Researcher: The target is a bacterial ribonuclease H, with this sequence: MDDSTITVYTDGACSGNPGPGGWGWAVAPDGEPHGSGGDDRTTNQRMELQAVLEALRALGVGSEAGHVEVVSDSTYVVNCFRDGWWKNWRRNGWKNSKKQPVANADIWEPLVDLVESGDVTFRWVKGHSGDPMNDRVDALAVAAVPAK

The starting antibody Fv, numbered sequentially along each chain, is: VH: DVQLQESGPSLVKPSQTLSLTCSVTGDSIRGGYWSWIRKFPGNRLEYMGFVFRGSVKFYNPSLKSRISITRDTSKNQYYLDLNSVTTEDTATYYCANLARGYWGQGTLVTVSA VL: DIVLTQSPATLSVTPGNSVSLSCRASQSVQSELHWYQQKSHESPRLLIKYASTRESGIPSRFSGSGSGTDFTLSINSVETEDFGMYFCQQSILQPYTFGGGTKLEIK

In silico complex, binder last:
Amino acid sequence: MDDSTITVYTDGACSGNPGPGGWGWAVAPDGEPHGSGGDDRTTNQRMELQAVLEALRALGVGSEAGHVEVVSDSTYVVNCFRDGWWKNWRRNGWKNSKKQPVANADIWEPLVDLVESGDVTFRWVKGHSGDPMNDRVDALAVAAVPAK
Amino acid sequence: DVQLQESGPSLVKPSQTLSLTCSVTGDSIRGGYWSWIRKFPGNRLEYMGFVFRGSVKFYNPSLKSRISITRDTSKNQYYLDLNSVTTEDTATYYCANLARGYWGQGTLVTVSA
Amino acid sequence: DIVLTQSPATLSVTPGNSVSLSCRASQSVQSELHWYQQKSHESPRLLIKYASTRESGIPSRFSGSGSGTDFTLSINSVETEDFGMYFCQQSILQPYTFGGGTKLEIK
């Protein structure tokens, strides 16, 4: 039975790009537990990745967690795992086809390691489509954006 | 219906450990988000912490070094341990699932010599 | 920690009249604000969740409004069973916090 599956929604927000940003995550369907945090200067893509990394760490992926499904409205996040981009990056020493460091590798590397150490799947959700859980994590991320 | 019931001592001496049990009926604690909250004399409420899935935990920083929240799914119970109590820990203690609106009836614990 | 300030501390009302209770947050909690009723010797009872959503079984005379930092619980035509304490609680950031409460009493 899938009763042991933890379904977690994640989202990132950034005021400007770059600019102050926030990340949030929350477990469905109750919205608890959840987490959030801010960053004084970041990007949308970085906050989307950070939200997932923080959620998986908090939920104990790679140790006592069972199956965790991550729901994200970020195609940047979801397509990496759907299309297997991280496999090539690891083989190539985290370099792209132009032999430059993969963007955001500092977040990608620990995230991929964590996903591999556990039982994690990814599902895309359309942002701002009225999904209550996606609305909740958007609110958490926005609230975490530092003032000023 | 879901019911939460606190049990444990009503009187604890300073420097001892306060240990409470929350017994849950009508729902499984296996998947839930289970909290402890206390109400001081004068009606001030303090969120103490939670346990989720037995390993995901949060403890209010004001209590972090003294508090432990654990569970036993075979008994459908979860627990509060509060170490090194003082008279400032005198309060009514509630177990709760805030997301679902479930609260126990509360148990008054007095810390006194 | 996010401070929730409730006002007034005590509200005296004749049954049949309507009242509003205020909760103000020290920083935005967006809509993550919940209202509880607690009568003497009872546990808290969830009335309103997420600022404005009435919990199942709660009479329609209770309603909530607001977002960000300023929130209101309204009770239209107060009944005698409504007297007691009312608390707001935020769930945007841990530790969750509660307001100091408003006592609703008979005038």

Modeller: All structures and binding effects here are computed estimates that only experiments could confirm.

Researcher: The first design changes VH Tyr33 to Asp. In CDR-H1, the tyrosine rests against the target's Glu32 and Pro33. What happens?

Modeller: The mutation is predicted to be beneficial, and this design becomes the parent. The aspartate still touches target Glu32 but loses Pro33. It also brings two negative charges close together, so the contacts do not explain the gain.

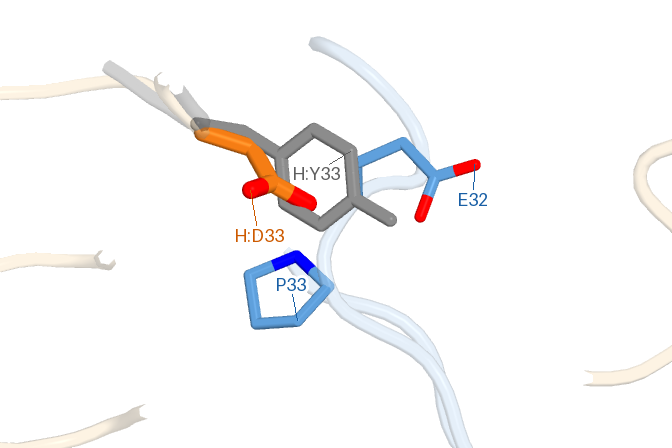
VH Tyr33 to Asp beside target Glu32 and Pro33, with the old side chain gray, the new one orange and target residues blue. Throughout, dashed lines are the polar contacts of just the one model drawn; the text follows the consensus of the predictions, so the two can differ.

Researcher: What about VH Phe52 to Arg, VL Tyr50 to Phe and VL Ile92 to Leu? The phenylalanine, in CDR-H2, lies against target Ile6, Val27 and Pro33. The tyrosine grazes target Asp30 and Arg136, while the isoleucine contacts target Ala143 and hydrogen-bonds through its backbone to His34.

Modeller: Together they are predicted to be severely damaging, and no reliable binding arrangement emerges. A charge on that hydrophobic patch is a plausible cause, though the other mutations may contribute.

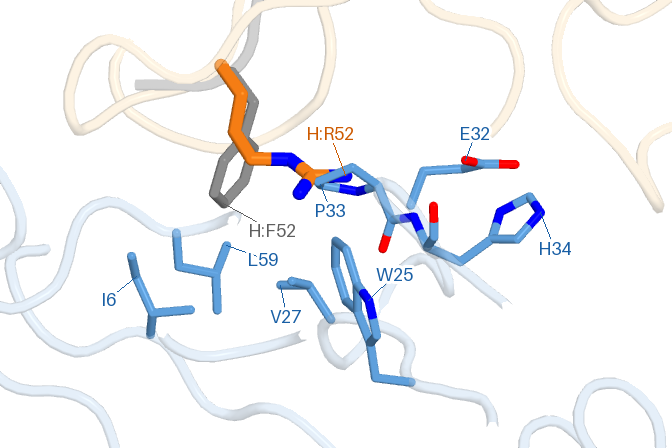
VH Phe52 to Arg, overlaid on the parent, with target Ile6, Val27, Pro33 and nearby residues.

Researcher: Suppose we change VH Phe52 to Leu, VL Ile92 to Glu and VL Tyr96 to Gly. That tyrosine, in CDR-L3, presses against target Glu32 and His34 and hydrogen-bonds to both.

Modeller: The predicted effect is strongly negative, and the antibody's placement becomes uncertain. Leucine keeps the hydrophobic character, but the design gives up two aromatic rings and adds a charge, so the cause cannot be singled out.

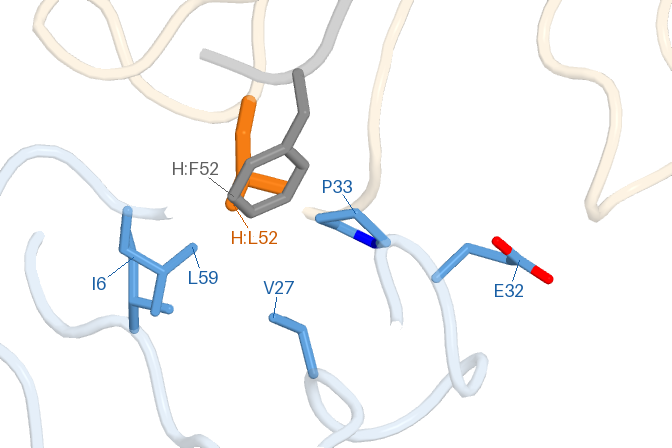
VH Phe52 to Leu with target Ile6, Val27, Glu32, Pro33 and Leu59.

Researcher: How do VH Phe52 to Thr, Arg53 to Ala and Val56 to Asn fare, all in CDR-H2? The arginine touches target Ile6 and hydrogen-bonds to the backbone of Asp3, Ser4 and Thr5. The valine meets target Leu59.

Modeller: This set is computed to be highly unfavorable, leaving no dependable model of the complex. It probably strips the loop of both its nonpolar contacts and its hold on the target's N-terminal segment.

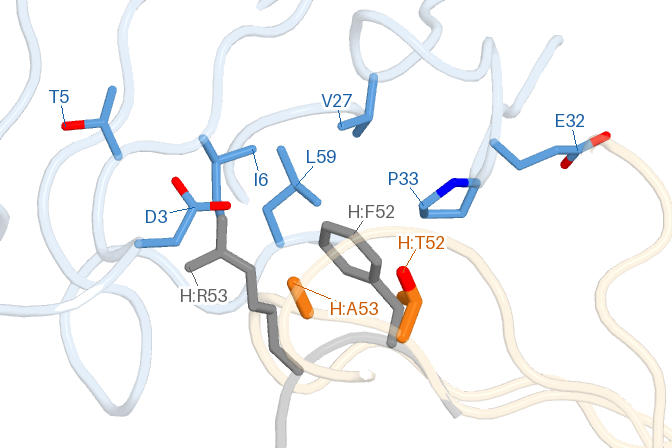
VH Arg53 to Ala and Phe52 to Thr, overlaid on the parent, with target Asp3, Thr5, Ile6, Val27, Pro33 and neighbors.

Researcher: Take VH Phe52 to Ser, VH Ala99 to Ser and VL Ser91 to Pro. The alanine, in CDR-H3, sits against target Asp30, and the backbone of VL Ser91 hydrogen-bonds to target His34.

Modeller: They are predicted to be very deleterious, with no trustworthy docking. Serine would leave the hydrophobic patch largely uncovered, and proline could distort CDR-L3, but these remain inferences.

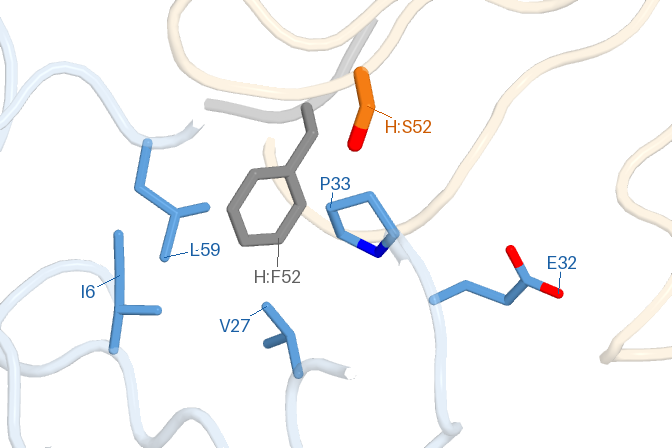
VH Phe52 to Ser with target Ile6, Val27, Glu32, Pro33 and Leu59.

Researcher: And VH Arg30 to Lys alone? This CDR-H1 arginine contacts target Asp2.

Modeller: That is predicted to be neutral, so the parent stays. The lysine touches target Asp3 instead, and VH Arg53 gains a hydrogen bond to the backbone of target Asp2. Either long, positive side chain seems to suit this acidic end of the target.

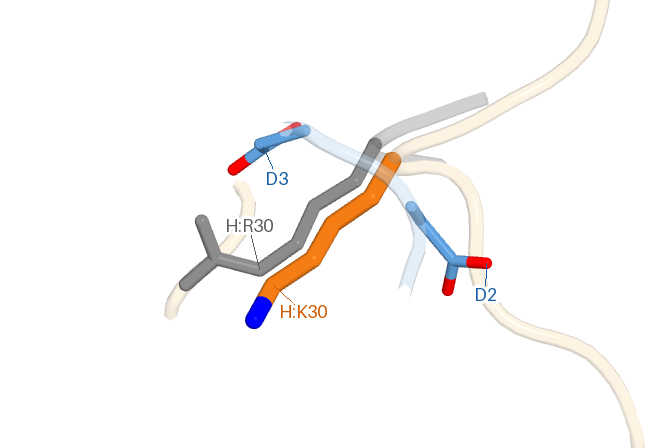
VH Arg30 to Lys near target Asp2 and Asp3.

Researcher: Consider VH Gly31 to Asp, VH Gly54 to Ser and VL Gln30 to Ser. Neither glycine has a steady target contact. The glutamine, in CDR-L1, lies along target Ala139 and Ala143 and hydrogen-bonds to the Ala139 backbone.

Modeller: The combination is predicted to be advantageous, and all three mutations pass into the new parent. VH Asp31 makes no lasting contact, VH Ser54 brushes target Glu64, and VL Ser30 only skims target Ala143. VH Asp33 now reaches target Pro33. Replacing glycines may steady the loops, but no single mutation can be credited.

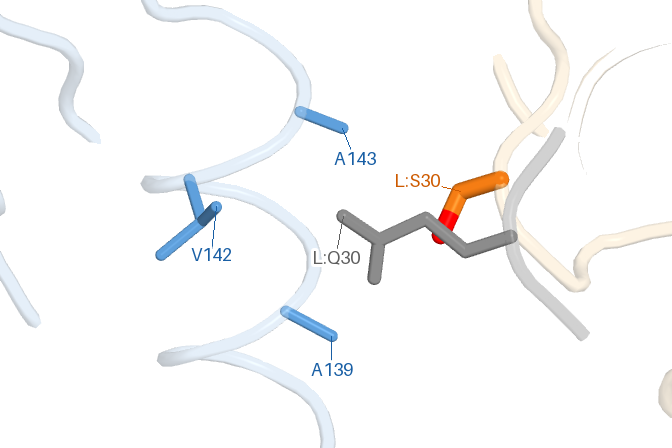
VL Gln30 to Ser beside target Ala139, Val142 and Ala143.

Researcher: From there, what do VL Ser30 to Asn, Tyr50 to Phe and Tyr96 to Gly do? The serine skims target Ala143, VL Tyr50 leans on target Arg136, and VL Tyr96 bonds to target Glu32 and His34.

Modeller: Their predicted effect is negative. The asparagine grazes target Ala139 and the phenylalanine keeps the Arg136 contact, but the glycine holds nothing. Losing the ring and hydrogen bonds of VL Tyr96 is the likeliest explanation, although it is not isolated.

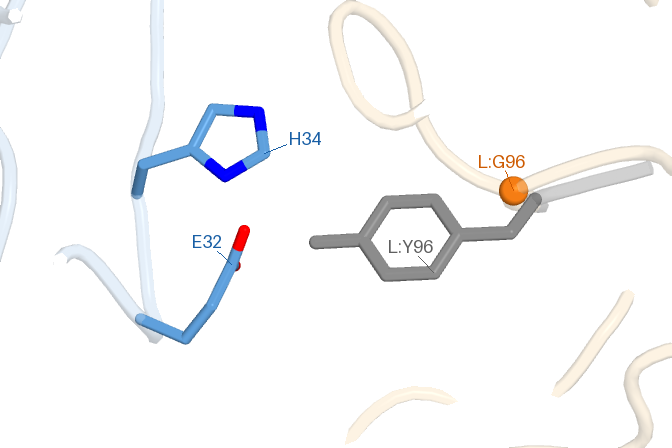
VL Tyr96 to Gly with target Glu32 and His34.

Researcher: What if VH Phe52 to Ser comes with VL Ser30 to Glu and VL Tyr50 to Phe? The old residues meet the target's hydrophobic patch, Ala143 and Arg136, respectively.

Modeller: This design is predicted to be heavily damaging, and its position on the target is unresolved. The previous design still docks with VL Phe50, which points toward the other mutations. Every design lacking VH Phe52 loses its defined placement, suggesting that this ring anchors the interface, though it never changes alone.

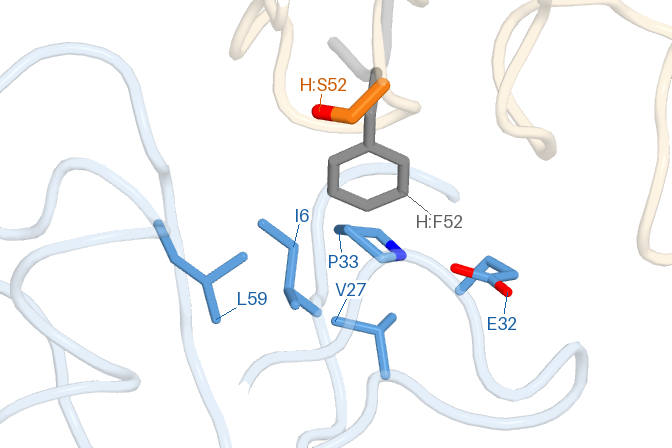
VH Phe52 to Ser, overlaid on the parent, with target Ile6, Val27, Glu32, Pro33 and Leu59.

Researcher: How about just VL Ser30 to Leu, where the serine makes light contact with target Ala143?

Modeller: It is computed to be unfavorable. Leucine settles against target Ala139 and Ala143, but VL Tyr50 loses its contact with target Arg136. The added bulk may nudge VL away from a more useful interaction.

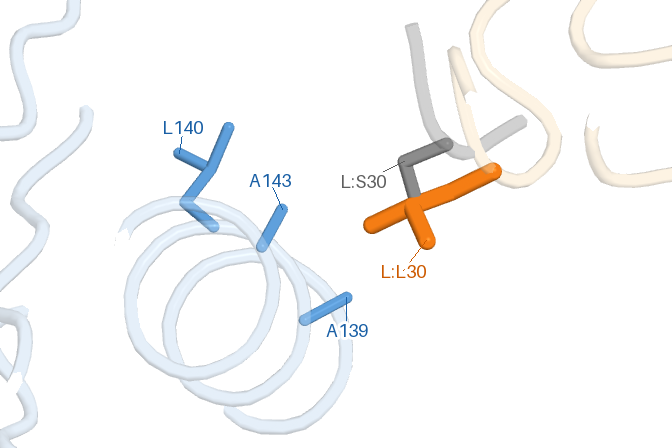
VL Ser30 to Leu beside target Ala139, Leu140 and Ala143.

Researcher: What does VH Asp33 to Met do? The aspartate touches target Pro33 and Glu32, whose charge it shares.

Modeller: Methionine is predicted to be beneficial and is carried forward in the new parent. It keeps both contacts, and VH Ala99 now also meets target Glu32. A flexible, uncharged side chain probably relieves the repulsion while fitting against the proline ring.

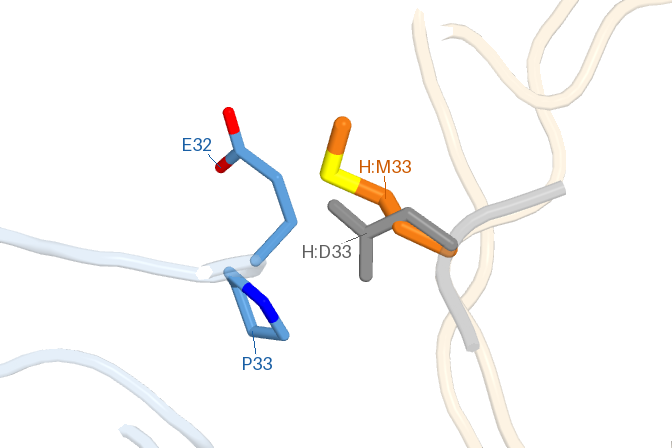
VH Asp33 to Met with target Glu32 and Pro33.

Researcher: And VH Arg53 to Lys? In this parent, the arginine touches target Ile6 and hydrogen-bonds to Ser4, including its backbone.

Modeller: The swap is predicted to be tolerated, with no real gain, so arginine stays. Lysine contacts target Asp2 and Ile6 and keeps a hydrogen bond to Ser4, while VH Asp31 forms one to that serine too. A long chain with a positive tip appears sufficient.

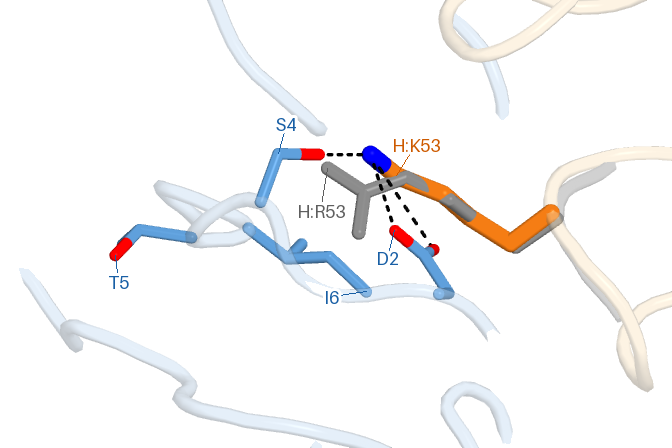
VH Arg53 to Lys with target Asp2, Ser4, Thr5 and Ile6.

Researcher: Take VH Arg53 to Leu, VH Arg100 to Asn and VL Tyr96 to His. VH Arg53 holds target Ser4 and Ile6, VH Arg100 in CDR-H3 forms a salt bridge with target Asp30, and the tyrosine bonds to target Glu32 and His34.

Modeller: Here the predicted effect is sharply negative. Leucine retains only the Ile6 contact, asparagine offers Asp30 a hydrogen bond in place of the salt bridge, and histidine hardly reaches the tyrosine's partners. Weakening these polar links together probably accounts for the drop.

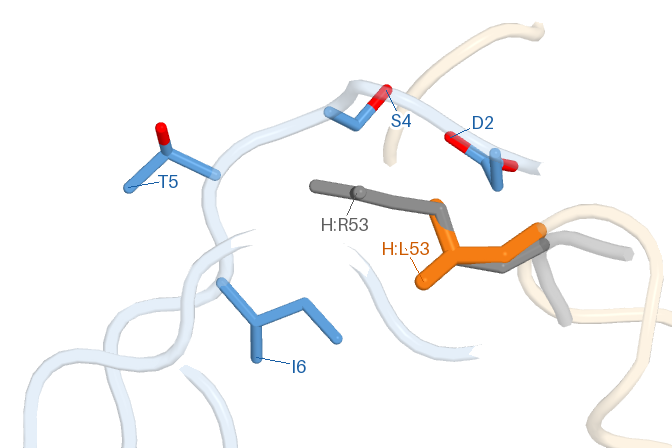
VH Arg53 to Leu with target Asp2, Ser4, Thr5 and Ile6.

Researcher: What about VH Phe50 to Lys? This CDR-H2 ring rests on target Pro33.

Modeller: Lysine is predicted to be deleterious. It makes only glancing contact with the proline, which likely prefers a flat, nonpolar face to a charged chain.

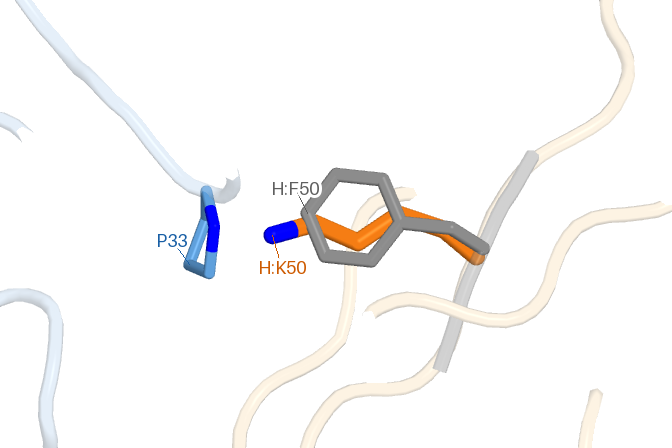
VH Phe50 to Lys beside target Pro33.

Researcher: Suppose we combine VH Met33 to Asn, VH Ser55 to Ala and VL Ser30 to Asn. The methionine covers target Glu32 and Pro33, VH Ser55 touches target Glu64, and VL Ser30 skims target Ala143.

Modeller: The set is computed to be unfavorable. VH Asn33 loses target Pro33, and VH Ala99 loses target Glu32, while the new alanine keeps Glu64. VL Asn30 hydrogen-bonds to the target's Ala139 backbone, and VH Asp31 to target Ser4. The lost packing may outweigh those bonds, but the mutations cannot be separated.

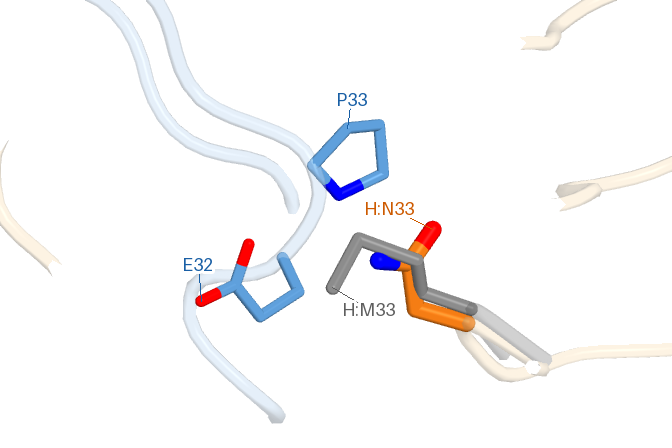
VH Met33 to Asn with target Glu32 and Pro33.

Researcher: How do VH Arg30 to Thr, Met33 to Ser and Ser54 to Gly compare? The arginine and serine graze target Met1 and Glu64, respectively, and the methionine covers target Glu32 and Pro33.

Modeller: They are predicted to be neutral overall, and the parent is kept. Threonine brushes target Asp2, the new serine just reaches target Glu32, and glycine has no steady contact. The thinner contacts do not explain this result, which cautions against treating methionine as essential.

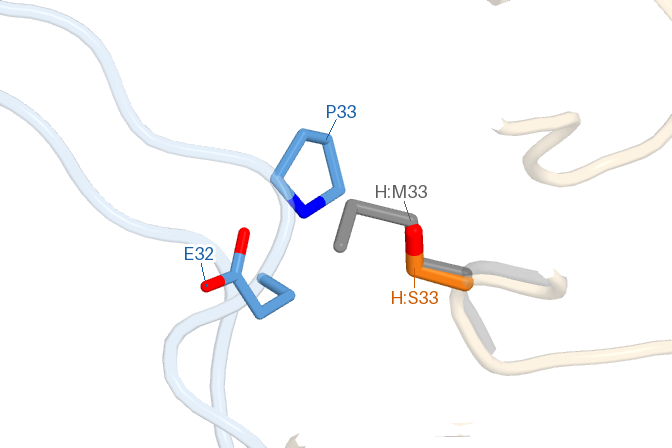
VH Met33 to Ser with target Glu32 and Pro33.

Researcher: Which design is best overall?

Modeller: The one carrying VH Gly31 to Asp, Tyr33 to Met and Gly54 to Ser, with VL Gln30 to Ser. It is predicted to be far more favorable than the start, with a confidently modelled interface. Its sequence is: VH: DVQLQESGPSLVKPSQTLSLTCSVTGDSIRDGMWSWIRKFPGNRLEYMGFVFRSSVKFYNPSLKSRISITRDTSKNQYYLDLNSVTTEDTATYYCANLARGYWGQGTLVTVSA VL: DIVLTQSPATLSVTPGNSVSLSCRASQSVSSELHWYQQKSHESPRLLIKYASTRESGIPSRFSGSGSGTDFTLSINSVETEDFGMYFCQQSILQPYTFGGGTKLEIK

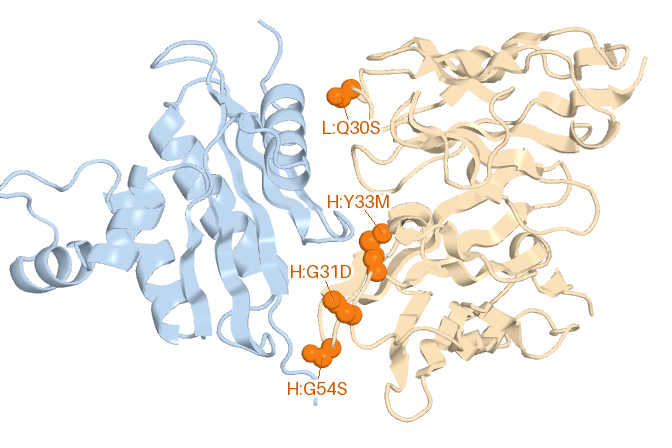
The final complex, with the target pale blue, the antibody pale orange and side chains that differ from the start as orange spheres.

Researcher: What does this target want from a binder?

Modeller: The predictions favor aromatic rings at VH 50 and 52, covering target Pro33 and the patch formed by Ile6, Val27 and Leu59, with VH Val56 alongside. Around that core, they favor arginine or lysine at VH 53 for target Ser4 and Ile6, and keeping VL Tyr96 for target Glu32 and His34. The best design also pairs VH Arg100 with target Asp30, and VL Glu32 and Tyr50 with target Arg136. Evidence for VH Phe52, VH Arg100 and VL Tyr96 comes only from combined mutations.

At VH 33, uncharged methionine is favored over aspartate or tyrosine, though serine is tolerated in one combination. At VL 30, small serine is favored over leucine. The predictions argue against putting charge on the nonpolar core, removing several polar links together, or adding bulk at the edge at the expense of an existing contact.